Target, the bacterial addiction module toxin RelE: MAWRVEYSAAALKTLRRLDPPIQRRITSFIETRVVDDPRHVGKAMRGDQRAWRYRVGNFRLICDIHDASRTVFVVRIGDRKEVYR

Starting binder, a 119-residue nanobody: QVQLVESGGGLVQAGGSLRLSCAASGYLSSISVMGWYRQAPGKERELVAGISKKQVITYYADSVKGRFTISRDNAKNTVYLQMNSLKPEDTAVYYCAATQFGFSDDPYWGQGTQVTVSS

In silico complex, binder last:
């Protein structure tokens, strides 16, 4: 069964403000890399198998991986200098 | 250049279900996201759910999570909204929307279909 991705309201708000080429780069990364095997790319946060982060250019995707529903929930998208707030 | 036709609205008792459909036609090659907005009387139009062309990426407003499911049949160029456990607060005109680049603020709009949920 294929993985799916769901944006939070906060992640979507950030994504909508980005220039279209950047939006396409982020969505392409999700559709080609994350959905194949969400843990094959990116890194665990704090040693947690659910909390995950991905890097796409200057942006980081902060996610929760839900194995039972095979869904990656994008909690927020941020510039790398703002991600640790 | 893009036409969107909604159907499936109506009157339903609280706790009931409805399935909305939106058939798209025209120059669809540039459309990357389809979704549903709703507008209750005296309120601003709000994004309810969206789905990408590849059906991999979704969004749901917090108020509908777990109750509504968006899906898409690319062979028919049709997007669906399955609405379960309906509440009076879901009463609104529901609009199909299609955008060229992600979740844009300037979509093509359908004419809307009324959903009324009685207590």
């Amino acid at each position: 069964m294929a993985w799916r991705v769901e944006y939070s309201a906060a992640a979507l708000k950030t994504l909508r403000r980005l220039d279209p080429p950047i939006q396409r780069r982020i969505t392409s990364f999700i559709e080609t890399r994350v959905v194949d095997d969400p843990r094959h790319v990116g890194k665990a946060m704090r040693g947690d198998q659910r909390a995950w982060r991905y890097r796409v250019g200057n942006f980081r995707l902060i996610c929760d991986i839900h194995d039972a529903s095979r869904t990656v929930f994008v909690v927020r998208i941020g510039d790398r200098k703002e991600v640790y707030r | 250049q893009v036409q969107l036709v909604e159907s499936g609205g109506g009157l339903v008792q609280a706790g009931g279900s409805l399935r909305l459909s939106c058939a798209a036609s025209g120059y669809l090659s540039s459309i990357s996201v389809m979704g549903w907005y709703r507008q209750a009387p005296g309120k601003e139009r709000e994004l309810v759910a969206g789905i990408s062309k590849k059906q991999v990426i979704t969004y749901y407003a917090d108020s509908v999570k777990g109750r509504f499911t968006i899906s898409r049949d690319n062979a028919k160029n049709t997007v669906y909204l399955q609405m379960n456990s309906l509440k009076p607060e879901d009463t609104a005109v529901y609009y199909c929307a299609a955008t060229q680049f992600g979740f844009s603020d300037d979509p093509y709009w359908g004419q809307g279909t009324q959903v009324t949920v009685s207590s």

The site on RelE joined a strand (R4 to Y7) and its flanking loop residues to a helical surface that included A9, L12, L15, R16, Q23, R24, T27, I30, E31 and V35. The nanobody met it mainly through CDR2 and CDR3, and its residues are numbered sequentially, without an antibody scheme. All structures and binding effects were predicted rather than measured, and they may be mistaken.

Trial 1 combined Y59→F in CDR2 with F101→M and D105→E in CDR3, and the variant was less likely to bind than the starting baseline, by the model. F59 still lay against target S8, A9 and L12 but lost Y7. M101 gave up the phenylalanine's faint contact with target P20, Q23 and R24, and E105 only grazed target R16, where aspartate had formed a salt bridge. Any of these losses could have contributed.

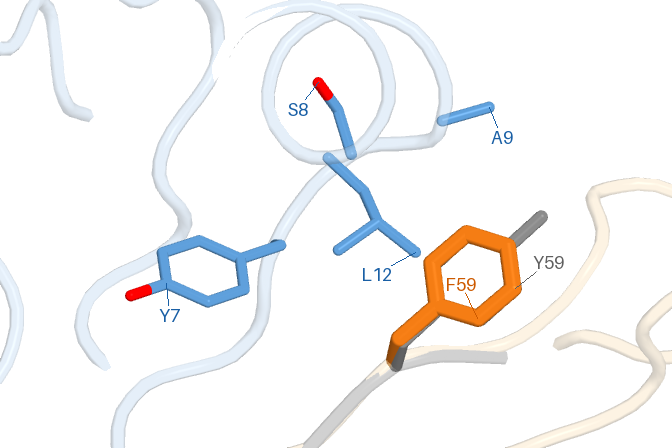
Y59→F beside target Y7, S8, A9 and L12, with the old side chain gray, the new one orange and target residues blue. Here and below, any dashes link polar atoms that lie close in one sampled model; some don't hold up in repeat predictions, and the text doesn't count them.

Trial 2 made three CDR2 swaps, S52→F, I57→V and Y59→K, and was far inferior by the score. The model could not place the variant reliably. In the baseline, S52 had skimmed target E31, while I57 nestled among target Y7, T27, I30 and E31. Added bulk at 52, a shorter side chain at 57 and a charge on the largely nonpolar patch at 59 were all plausible causes.

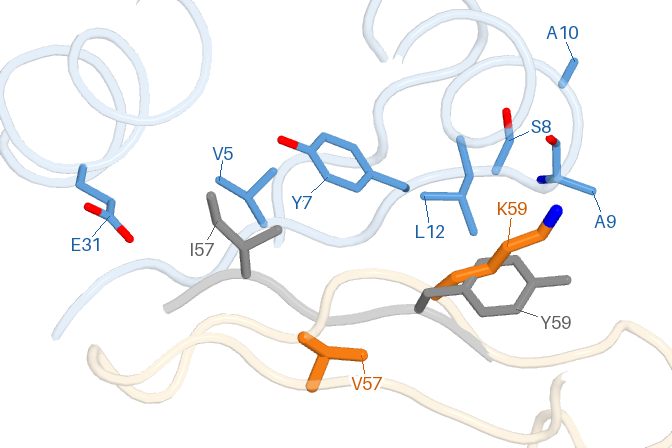
I57→V and Y59→K near target Y7, S8, A9, L12 and E31.

In trial 3, Y59→W, F101→L and G102→D together made binding much less likely, by the model. No dependable arrangement of the complex emerged. Binder F101 and G102 had both lightly touched target Q23. Tryptophan may have been too large at 59, or losing glycine may have constrained CDR3, but the effects could not be separated.

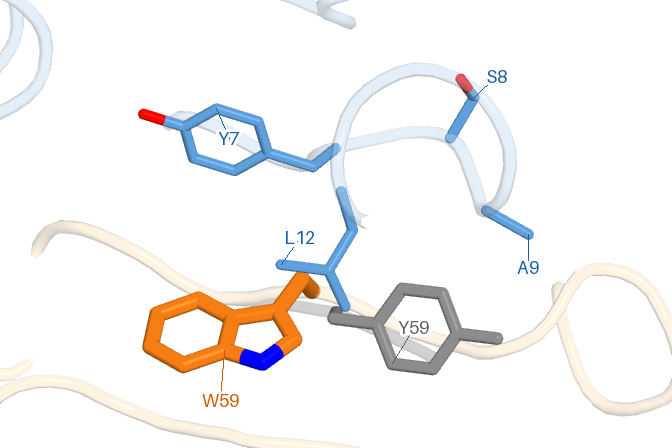
Y59→W with target Y7, S8, A9 and L12.

Trial 4 tested V56→E alone in CDR2, and the score put it far below the baseline. Binder V56 had hydrogen-bonded to target V5, backbone to backbone, with its side chain against target E31 and V35. The variant's position was uncertain. Glutamate probably suited the spot poorly because it brought a negative charge next to target E31 and removed a branched side chain that favors strand geometry.

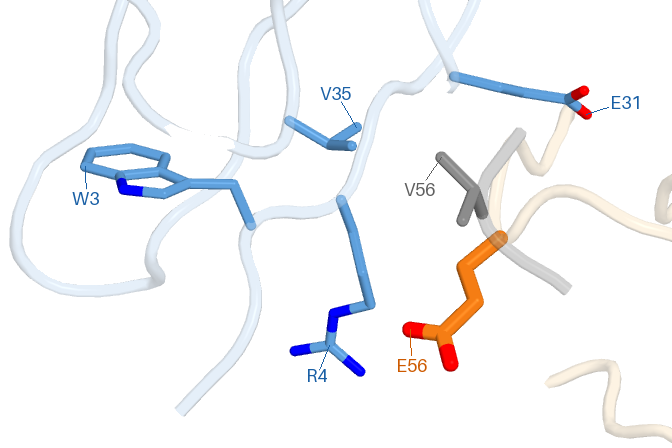
V56→E among target W3, R4, E31 and V35.

Trial 5, I57→N, was also far inferior by the score. Isoleucine had filled the space between Y7 on the target's strand and T27, I30 and E31 on its helix, and with asparagine the model found no convincing fit. A polar amide is costly to bury without hydrogen-bond partners, which suggested that this space called for nonpolar bulk.

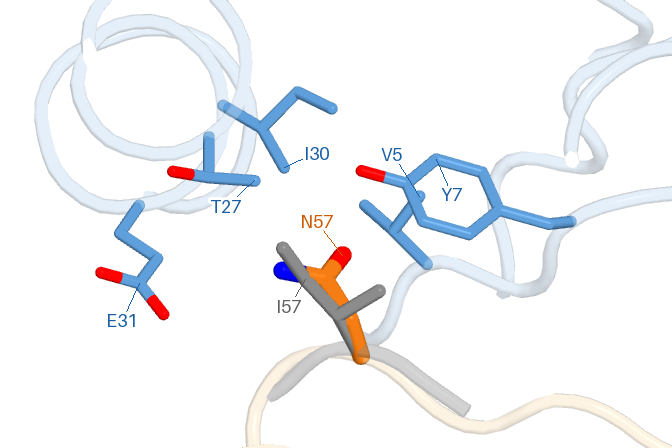
I57→N surrounded by target V5, Y7, T27, I30 and E31.

Trial 6 introduced S30→D in CDR1, and the variant was more likely to bind, by the model. Neither side chain made lasting contact with RelE. However, neighboring binder I31 now rested on target R24, and the backbone hydrogen bond from binder F103 moved from target R16 to Q23. Aspartate may have shifted the loop or added a distant attraction to R24, though the contacts did not establish a cause.

D30 was carried into the new baseline. In that structure, binder D105 only brushed target R16, Y59 no longer lay against target Y7, and V56 no longer leaned on target E31.

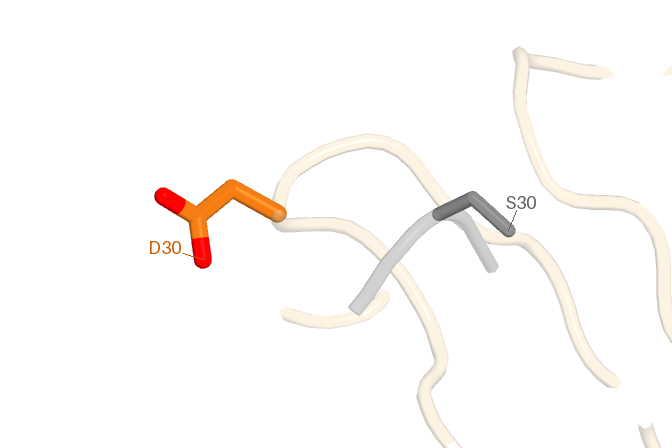
S30→D on the binder, with no target residue close enough to be drawn.

With Y59→N in trial 7, the modelled likelihood of binding fell sharply. The tyrosine ring had covered target S8, A9 and L12, and the variant could not be positioned with confidence. Asparagine was probably too small and polar to replace that broad surface.

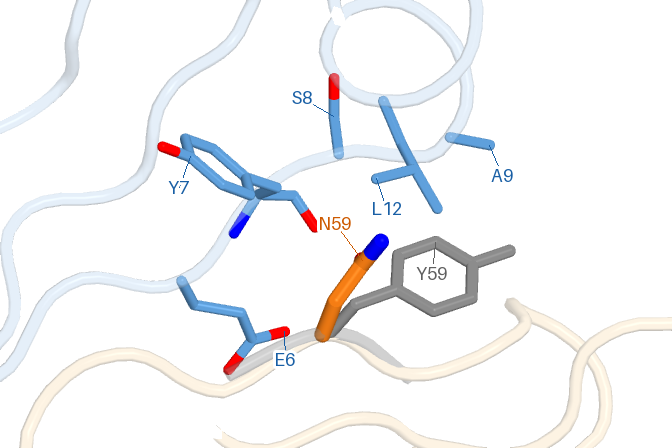
Y59→N near target E6, Y7, S8, A9 and L12.

Trial 8 brought together I57→H, Y59→W and F103→T, and proved far inferior by the score. The model settled on no clear complex. Besides altering two CDR2 packing residues, the swaps removed the binder's F103 ring from target Y7 and L12. Histidine and threonine both added polarity at nonpolar contacts, but neither could be singled out.

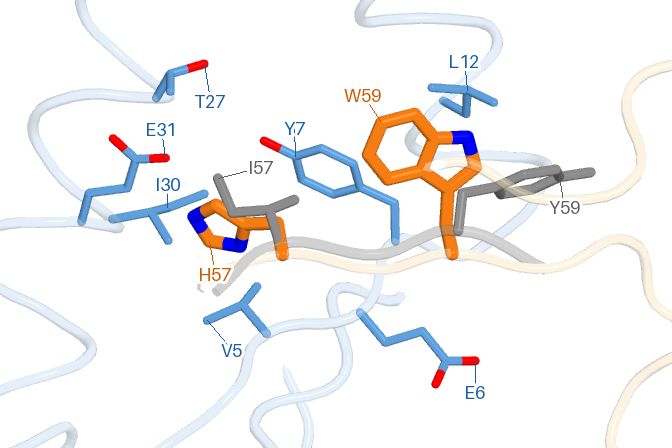
I57→H and Y59→W alongside target Y7, L12, T27, I30 and E31.

In trial 9, D105→G left the binder less likely to bind, by the model. The slight contact between position 105 and target R16 disappeared, and binder I31 came off target R24. In exchange, the F103 backbone regained its hydrogen bond to target R16, while binder S104 settled against R16 and hydrogen-bonded to target Q23. Glycine may have let CDR3 rearrange, with gains that did not offset the lost CDR1 contact or the added flexibility.

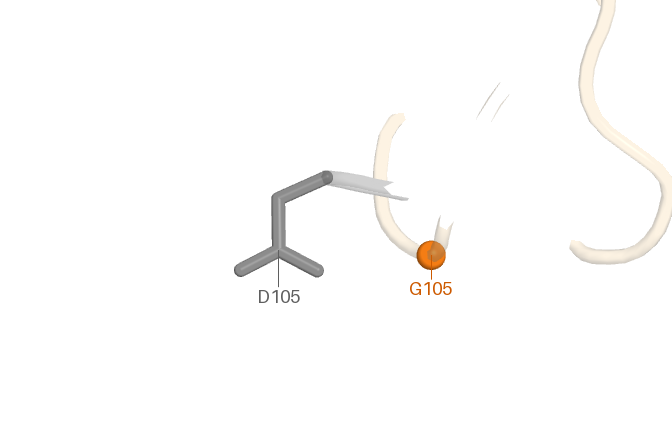
D105→G on the binder, with no target residue within drawing range.

Trial 10 tried Y59→L, which the score judged far inferior. Leucine retained nonpolar character, yet gave no trustworthy placement on RelE. Together with the asparagine result, this suggested that covering target S8, A9 and L12 depended on tyrosine's flat shape, reach or hydroxyl as well as on hydrophobicity.

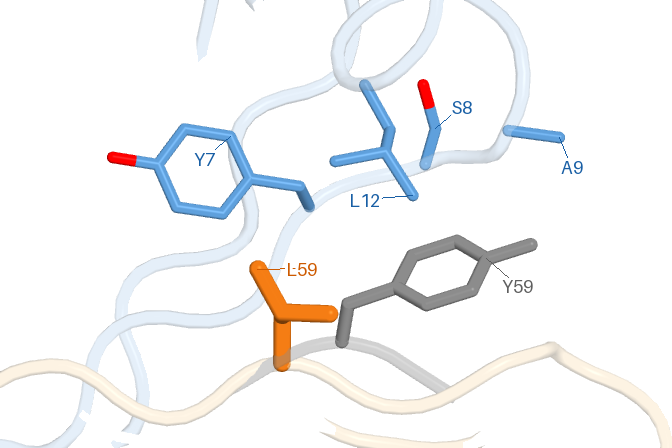
Y59→L with target Y7, S8, A9 and L12.

Trial 11, T58→V in CDR2, was about as likely to bind as the baseline, by the model. Valine preserved the backbone hydrogen bonds to target V5 and Y7 and added contact with target R4 and E6. Elsewhere, binder D30 formed a salt bridge with target R24, and the binder's Q55 backbone hydrogen-bonded to target R4, without net benefit. Valine and threonine share a branched shape, so the pairing of the strands probably mattered more than the hydroxyl. T58 was retained.

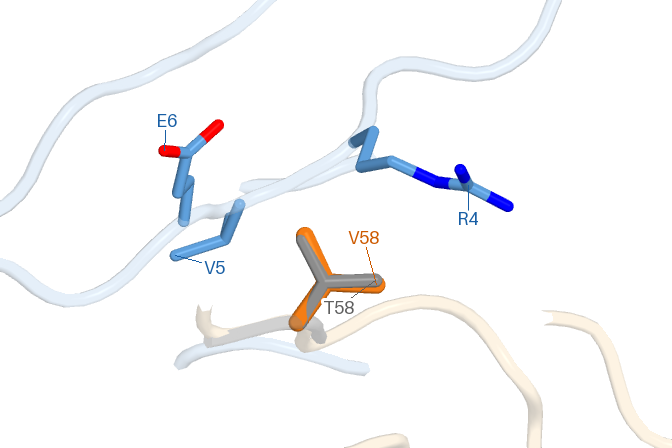
T58→V beside target R4, V5 and E6.

D105→E, made alone in trial 12, left the score essentially level. The longer glutamate lay against target R16, which aspartate had scarcely reached, but formed no salt bridge. Extra contact with this flexible arginine apparently offered little, and the baseline kept D105.

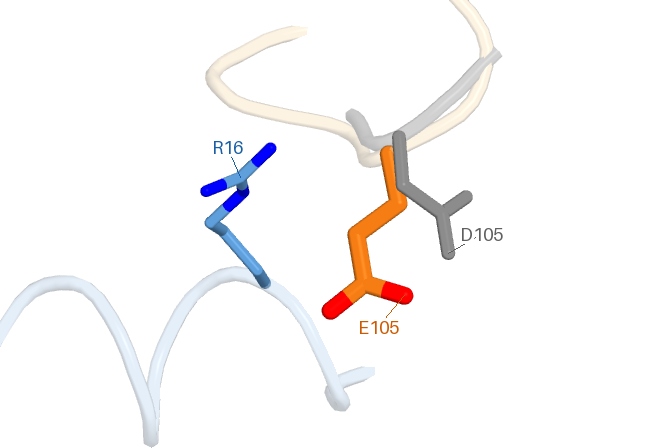
D105→E next to target R16.

Trial 13 combined V56→G, T58→S and F103→N, and the variant was much less likely to bind, by the model. Its placement was unresolved. Glycine and serine can make the same backbone bonds to the target's strand, but they favor strand geometry less than the branched residues they replaced. Asparagine also removed the ring that had met target Y7 and L12, so either loop could have been responsible.

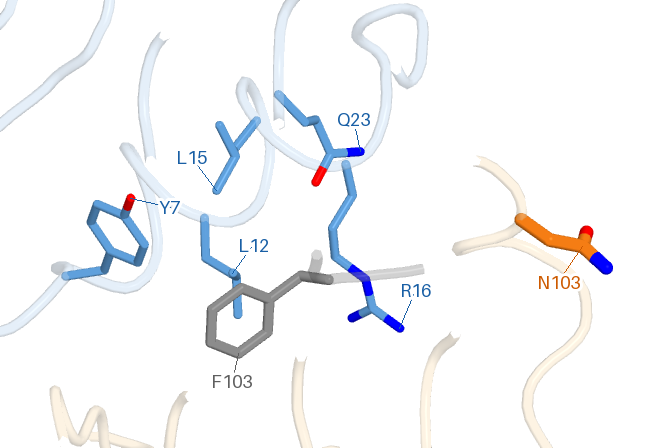
F103→N near target Y7, L12, L15, R16 and Q23.

Trial 14 made the CDR3 swap S104→W and was far inferior by the score. Serine had made only glancing contact with target R16, whereas tryptophan pressed against both L12 and R16. The added contact did not explain the decline, although a large ring may have strained the loop beside binder F103.

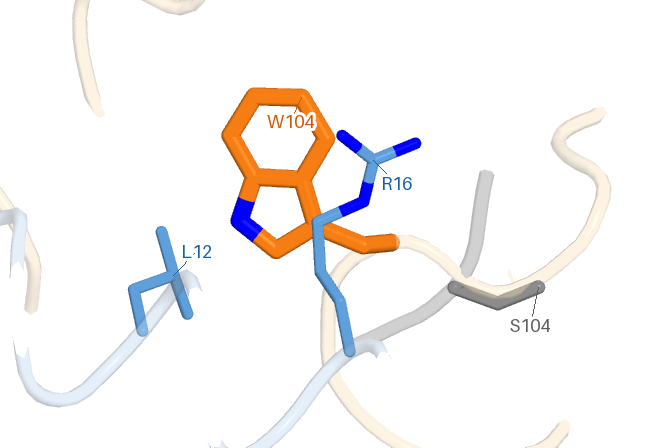
S104→W with target L12 and R16.

For I57→S, F103→Y and S104→Q in trial 15, the model rated binding far less likely. It again offered no reliable complex. Serine removed most of the nonpolar bulk facing target Y7, T27 and I30, a liability consistent with I57→N. The new hydroxyl at binder position 103 and the longer side chain at 104 could not be judged separately.

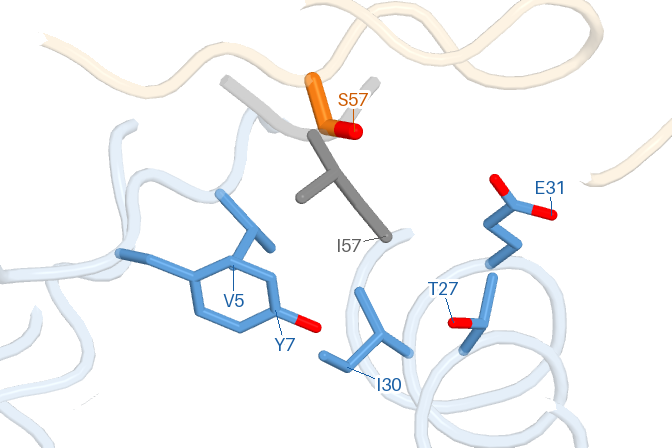
I57→S among target V5, Y7, T27, I30 and E31.

Trial 16 combined I31→F, F103→W and D105→G, and was superior to the baseline by the score. Binder F31 kept the contact with target R24, where an aromatic ring can lie along an arginine side chain. W103 held target Y7 and L12, extended to L15, and made backbone hydrogen bonds to both R16 and Q23. G105 had no lasting contact, but binder S104 met target R16 and hydrogen-bonded to Q23, as in trial 9.

Because D105→G alone had been unfavorable, one or both aromatic swaps probably supplied the gain or allowed the rearranged loop to pay off. Their separate effects were not tested, and all three swaps were kept.

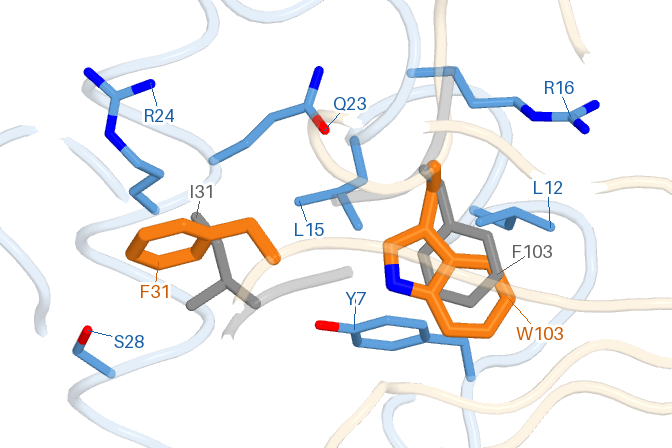
F103→W and I31→F with target Y7, L12, L15, R16, Q23 and R24.

The best design overall carried S30→D, I31→F, F103→W and D105→G. It was far more likely to bind than the starting nanobody, by the model, and its interface was predicted with confidence.

Final binder: QVQLVESGGGLVQAGGSLRLSCAASGYLSDFSVMGWYRQAPGKERELVAGISKKQVITYYADSVKGRFTISRDNAKNTVYLQMNSLKPEDTAVYYCAATQFGWSGDPYWGQGTQVTVSS

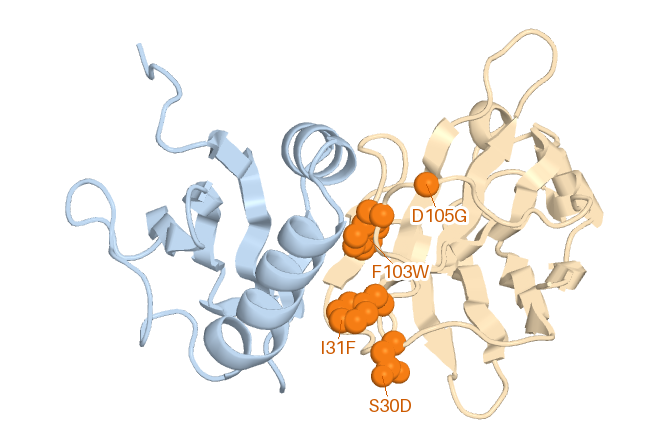
The final complex, with the target pale blue, the binder pale orange and side chains that differ from the start as orange spheres.

Against this site, the predictions favored a CDR2 that paired with the target's strand at V5 and Y7. That meant branched, uncharged residues at binder positions 56 and 58, isoleucine at 57 between the target's strand and helix, and tyrosine at 59 over target S8, A9 and L12. They also favored aspartate at binder position 30 and, in combination, an aromatic ring at 31 against target R24, tryptophan at 103 against target Y7, L12 and L15, and glycine at 105, with a small serine retained at 104. Binder Y37 on target R16, K54 on target E31, and Y60 and K65 on target E6 persisted but were never varied. The changes the predictions disfavored were an acid at binder position 56, a polar residue at 57, asparagine or leucine at 59, tryptophan at 104, and glycine at 105 without the accompanying aromatic swaps.